# Nanobody substitutions against a 4Fe-4S ferredoxin-type protein

The target is a 4Fe-4S ferredoxin-type domain-containing protein from Candidatus Thermoplasmatota.

Target sequence: MKKDYEEGEIKITIDLDKCTGTGECAVACPVEIFEVVDGKAVCKNVGECIECCACVNACPNSAIEHTSC

Starting nanobody, numbered sequentially along the chain: QVQLVESGGGLVQAGGSLRLSCAASGSTEGALSMGWYRQAPGKQRELVAVIIRGEYIYYADSVEGRSTISSDNAKNTVYLQLSSLKPEDTAVYYCNARFLNEEEPGEVDEYWGQGTQVTVSS

The two are predicted to dock like this:
Amino acid sequence: MKKDYEEGEIKITIDLDKCTGTGECAVACPVEIFEVVDGKAVCKNVGECIECCACVNACPNSAIEHTSC
Amino acid sequence: QVQLVESGGGLVQAGGSLRLSCAASGSTEGALSMGWYRQAPGKQRELVAVIIRGEYIYYADSVEGRSTISSDNAKNTVYLQLSSLKPEDTAVYYCNARFLNEEEPGEVDEYWGQGTQVTVSS
């Protein structure tokens, strides 16, 4: 099951079946738009994203997809 | 606990180069990210470059093509080489390290250095 978070031309998708909730995306994001809720990553404030792709590259399970990455 | 100490800043003429160093006291083993930020007078702190898991590197658009971030794990040191420096690069440069918090997933265990001043004159 995948969850989409979208603002403007940026879409971030979290694959909840792959996500283990260890928090790498939240820690890696320099604008801190991720958090861990109930053992799964969630995204907030997508509009603050700087498109650095740190979240995609930090996730050990490749659970995050990003339109700019 | 980790302490970060930056060095290598100074006054340089436009077109010049500097190499900034960030020495860690304590182990940076297991750091998710190591990176450099900068803050110019009257502006917000901004990301300059970051290494994720010692592998993925991102550069801010403002320094892409003019900067290189690297690390020496044996010395617990991260470097930022800046070249083709412009007056707009004048700022305090801060080293940053971020760790996973095993007890609170998603919480950031974050450490900052004191900063090193880079001043680029025309």

All structures and changes in binding below are computed predictions that no measurement has confirmed.

## 1. G106I

With G106I in CDR3, computed binding goes down sharply. Binder Gly106 grazes target Thr22, Gly23, Ala26 and Val36, whereas the mutant cannot be placed reliably. A branched side chain may not fit here, or the loop may need glycine's backbone freedom.

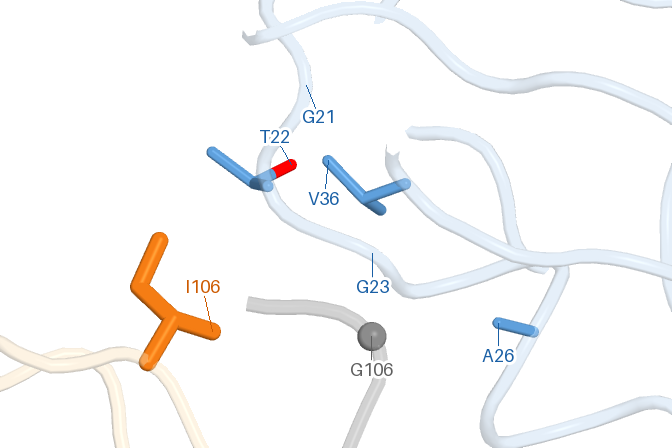
G106I overlaid on the baseline pose near target Thr22, Gly23, Ala26 and Val36, with the old residue gray, the new one orange and the target blue. These views use one predicted model apiece and draw its polar contacts as dashes; the text goes by what most predictions agree on, which may be fewer bonds.

## 2. Y56L/P105V

Y56L/P105V sends computed binding far down. In CDR2, Tyr56 hydrogen-bonds to the backbone of target Cys52 and rests against Cys53 and Asn57, while CDR3 Pro105 meets target Thr22 and Val36. The mutant has no dependable bound structure. Losing either the aromatic side chain or proline's stiffness could be responsible.

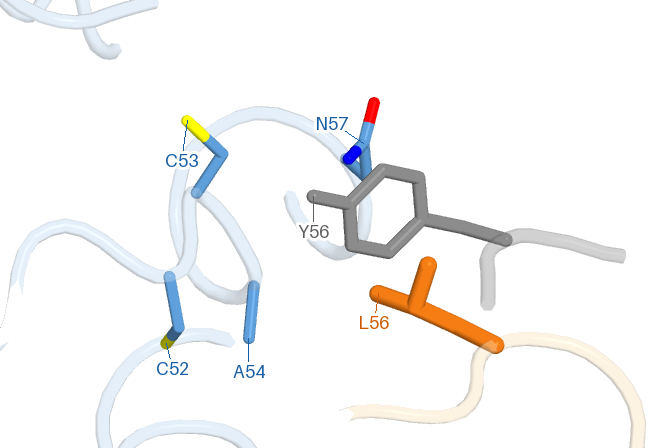
Y56L beside target Cys52, Cys53, Ala54 and Asn57.

## 3. D109N

Computed binding holds about level with D109N. Neither aspartate nor asparagine keeps a contact with the target from this CDR3 position, so the charge seems to matter little. The substitution is not kept.

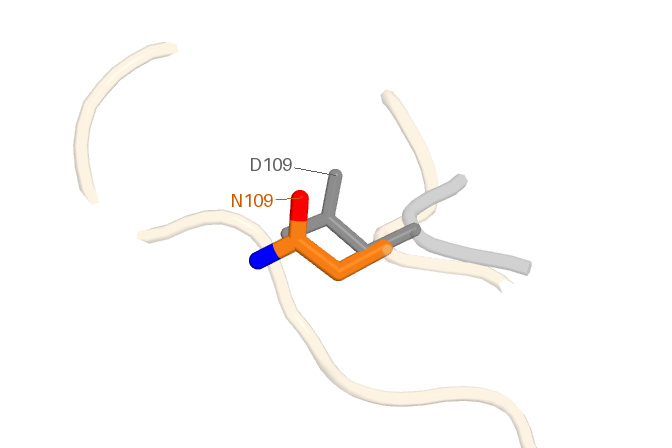
D109N, with no target residue close enough to draw.

## 4. F99I

F99I brings computed binding down steeply. CDR3 Phe99 only brushes target Val27, yet isoleucine leaves the binding mode uncertain. So faint a contact does not explain the loss; the ring may instead support the loop's shape.

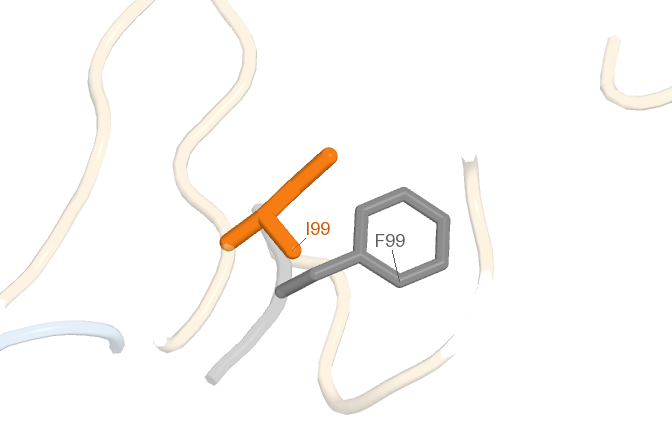
F99I, with no target residue in drawing range.

## 5. Y56E

For Y56E, computed binding goes a long way down. No convincing complex replaces the one in which binder Tyr56 engages target Cys52, Cys53 and Asn57. Glutamate lacks the flat ring and, when charged, cannot donate a hydrogen bond, which probably makes it a poor partner for this patch.

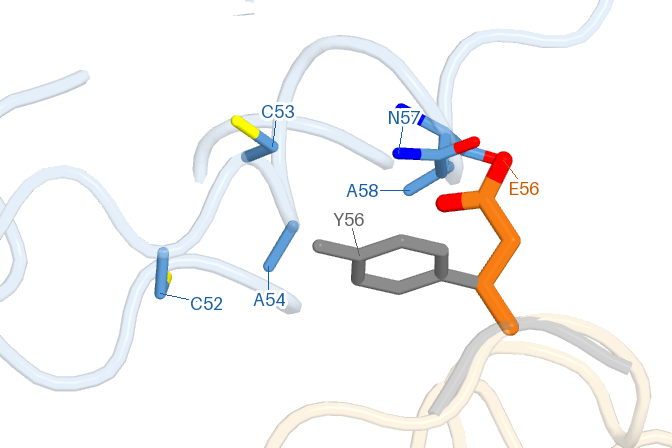
Y56E overlaid on the baseline pose near target Cys52, Cys53 and Asn57.

## 6. R53M

R53M in CDR2 takes computed binding sharply down. Binder Arg53 forms a salt bridge with target Glu24 and a hydrogen bond to the backbone of target Ala58. Methionine can reproduce neither, which may be why the mutant finds no clear orientation.

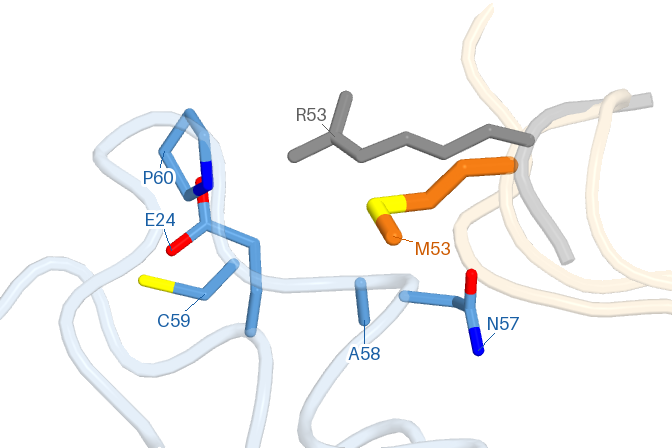
R53M overlaid on the baseline pose near target Glu24, Ala58 and Pro60.

## 7. I52V/F99L

Computed binding goes down with I52V/F99L. CDR2 Ile52 sits against target Ala54 and Ala58, but the shorter valine only skims Ala54, and binder Leu99 loses the light touch on target Val27.

The nanobody shifts, and its Tyr58 reaches target Ile50. Binder Arg53 and Arg98 lose their hydrogen bonds to the target backbone at Ala58 and Cys29, respectively, and binder Leu100 leaves target Glu24. Either substitution could contribute.

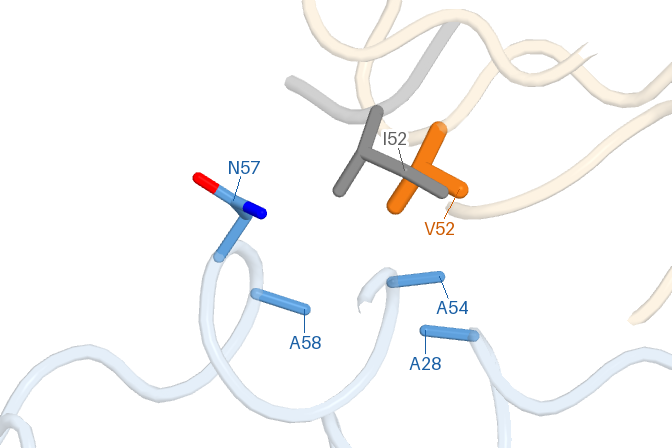
I52V beside target Ala28, Ala54, Asn57 and Ala58.

## 8. L32R

L32R in CDR1 drives computed binding far down. Binder Leu32 nestles against target Glu24, Val27 and Ala28, while the mutant has no trustworthy placement. Arginine could in principle pair with the glutamate, but it is probably too long and polar for the adjoining nonpolar helix face.

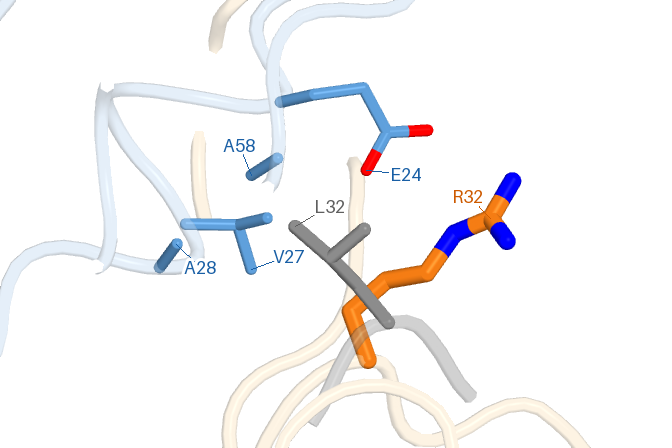
L32R beside target Glu24, Val27, Ala28 and Ala58.

## 9. F99W/E107D

F99W/E107D leaves computed binding essentially unchanged. Both CDR3 positions still just brush target Val27. New contacts from binder Tyr56 to target Ala54 and binder Leu100 to target Gly23 bring no clear benefit, and the pair is not kept. Compared with the isoleucine and leucine mutants, this suggests that binder position 99 prefers an aromatic ring.

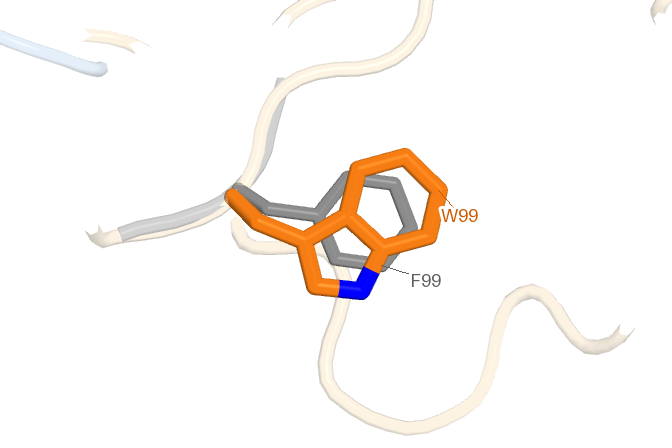
F99W, with no target residue near enough to show.

## 10. Y56Q/V108M

With Y56Q/V108M, computed binding goes down. Binder Gln56 still meets target Asn57 but loses the Cys52 hydrogen bond and the Cys53 contact. CDR3 Met108 lies against target Val27, as valine does. Binder Tyr58 picks up target Cys53 and Ala54 and hydrogen-bonds to Asn57, apparently without compensating. The missing tyrosine is a plausible cause, though methionine may contribute.

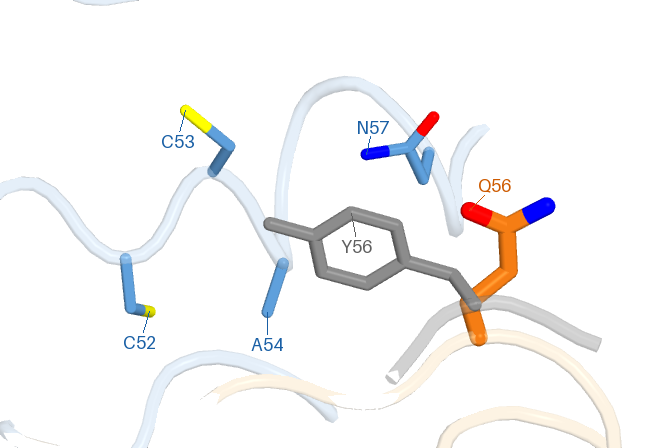
Y56Q beside target Cys52, Cys53, Ala54 and Asn57.

## 11. E107K

With E107K, computed binding goes up, and the mutant replaces the starting design as the baseline. Binder residue 107 only grazes target Val27 before and after, so contacts do not explain the gain. A positive charge may suit the acidic target better at long range.

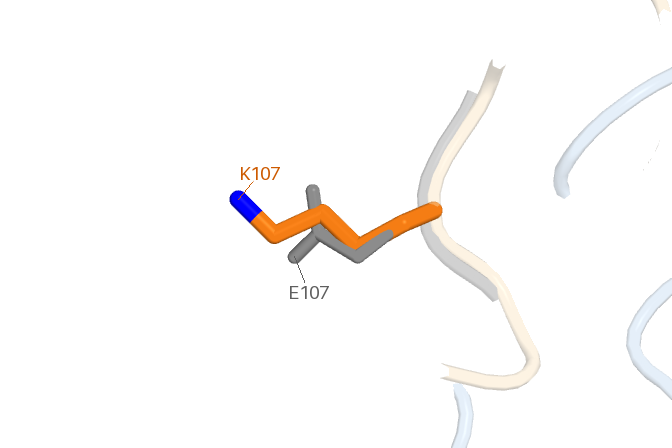
E107K, with no target residue close enough to draw.

## 12. L32V/V108P

Computed binding goes up with L32V/V108P, and both substitutions join the baseline. Binder Val32 retains the contacts with target Glu24, Val27 and Ala28, and binder Pro108 stays against target Val27.

Binder Ile52 adds target Asn57, while binder Leu100 leaves target Val27. Binder Arg53 gives up its salt bridge to target Glu24 and lies against target Ala58 and Pro60, so that bridge appears dispensable here. The smaller valine may let the surfaces settle together, and proline may stiffen CDR3, but their effects cannot be separated.

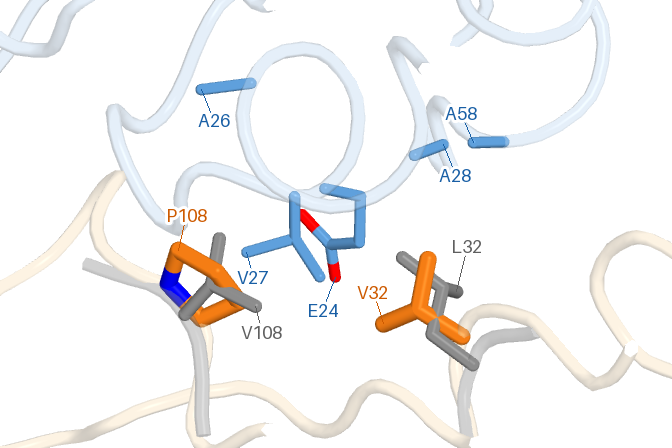
L32V/V108P near target Glu24, Ala26, Val27 and Ala28.

## 13. S33T/I52V

S33T/I52V moves computed binding up and is carried forward. CDR1 Ser33 has no lasting target contact, whereas threonine, with its extra methyl group, reaches target Ala28. Binder Val52 keeps isoleucine's contacts with target Ala54, Asn57 and Ala58.

The added packing may explain the gain, although neither substitution is tested alone. I52V also appears in mutant 7, where computed binding goes down, so the accompanying residues seem to matter.

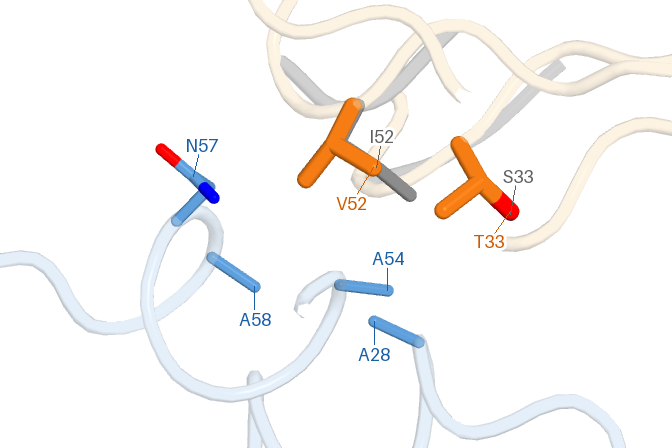
S33T/I52V near target Ala28, Ala54, Asn57 and Ala58.

## 14. V52F/G106I

After V52F/G106I, computed binding goes down steeply. In the baseline, binder Val52 fits against target Ala54, Asn57 and Ala58, and binder Gly106 skims the target around Gly23 and Ala26. The mutant yields no reliable complex. Phenylalanine may crowd the helix, but G106I is damaging alone in mutant 1 and could account for the result.

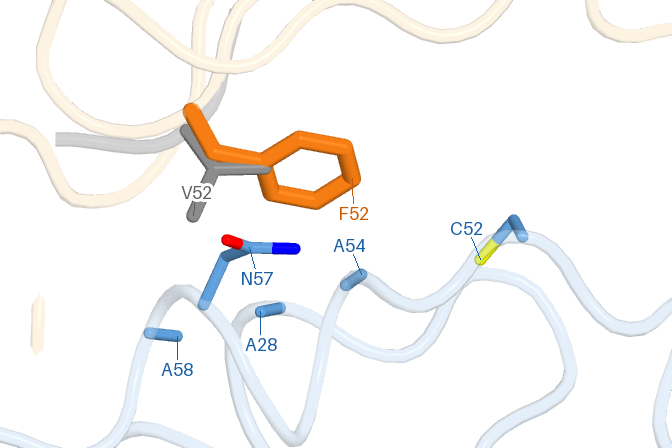
V52F beside target Ala28, Ala54, Asn57 and Ala58.

## 15. Y58W/L100F

Y58W/L100F pulls computed binding far down. CDR2 Trp58 preserves tyrosine's contacts with target Ile50 and Cys52, while CDR3 residue 100 moves from target Glu24 to Thr22. Binder Arg53 loses target Pro60, and binder Pro105 loses target Val36. The added bulk may displace neighboring loops, though which ring matters more is unresolved.

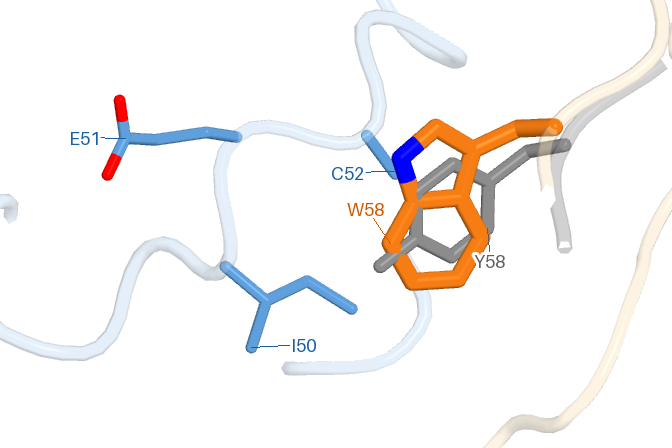
Y58W beside target Ile50, Glu51 and Cys52.

## 16. Y56S/L100H

Computed binding goes sharply down with Y56S/L100H. Binder Ser56 holds only target Asn57, losing Cys52 and Cys53. Binder His100 stays against target Glu24 and adds a hydrogen bond to the Thr22 backbone.

Binder Arg53 regains its salt bridge to target Glu24, but binder Val32, Arg53 and Pro105 come away from target Glu24, Pro60 and Val36, respectively. Binder Glu110 also approaches the like-charged target Glu32. For this pair, the new polar bonds apparently cannot offset lost packing and possible repulsion.

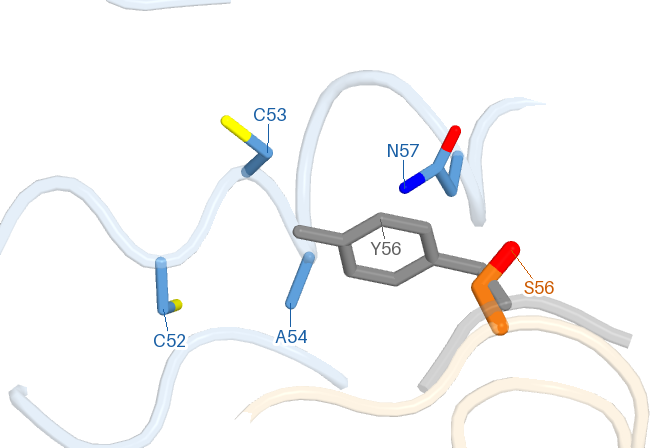
Y56S beside target Cys52, Cys53, Ala54 and Asn57.

## 17. R53D/Y56H

R53D/Y56H sends computed binding a long way down. Where binder Arg53 lies along target Ala58 and Pro60, aspartate merely brushes Asn57 and Ala58. Binder His56 retains only target Asn57, losing the Cys52 hydrogen bond. Binder Val32 leaves target Glu24, and binder Glu110 nears target Glu32. Shorter side chains and added negative charge may both contribute.

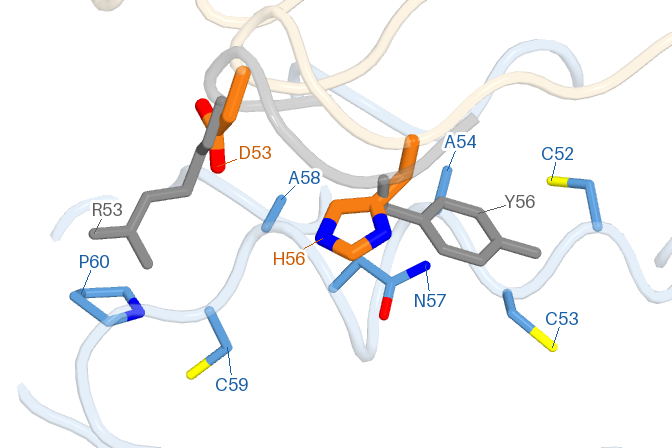
R53D/Y56H near target Cys52, Cys53, Asn57, Ala58 and Pro60.

## The resulting design

The best design overall is mutant 13, carrying L32V/S33T/I52V/E107K/V108P. Its computed binding is far above that of the starting nanobody, and its interface is predicted with confidence.

Final sequence: QVQLVESGGGLVQAGGSLRLSCAASGSTEGAVTMGWYRQAPGKQRELVAVIVRGEYIYYADSVEGRSTISSDNAKNTVYLQLSSLKPEDTAVYYCNARFLNEEEPGKPDEYWGQGTQVTVSS

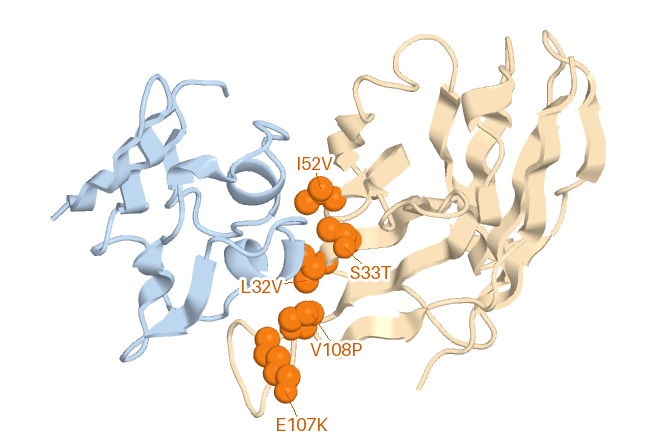
The final complex, with the target pale blue, the binder pale orange and side chains that differ from the start as orange spheres.

## What this target wants from a binder

The predictions favor compact side chains against the target's helices. Binder Val32, Thr33 and Pro108 cover the patch around target Val27 and Ala28, and binder Val52 meets target Ala54, Asn57 and Ala58. These residues arrive in pairs, so their individual benefits remain uncertain.

At binder position 56, the preference is for tyrosine, which combines packing with a hydrogen bond to the target Cys52 backbone. Every mutant replacing it loses computed binding, though only Y56E isolates the position. Binder position 53 favors a long, positive arginine, while Tyr58 and Leu100 together fare better than a bulkier pair.

Binder Arg98 hydrogen-bonds to the target backbone at Val27 and Cys29, and framework Leu47 covers target Pro30; neither is varied. Binder Pro105 supplies a nonpolar contact with target Val36. At CDR3 positions with little direct contact, the predictions favor an aromatic residue at 99, glycine at 106 and lysine at 107.

They disfavor arginine at binder position 32, isoleucine at 99 or 106, and acidic residues at 56 and probably 53. They also suggest avoiding new polar bonds that come at the expense of existing packing.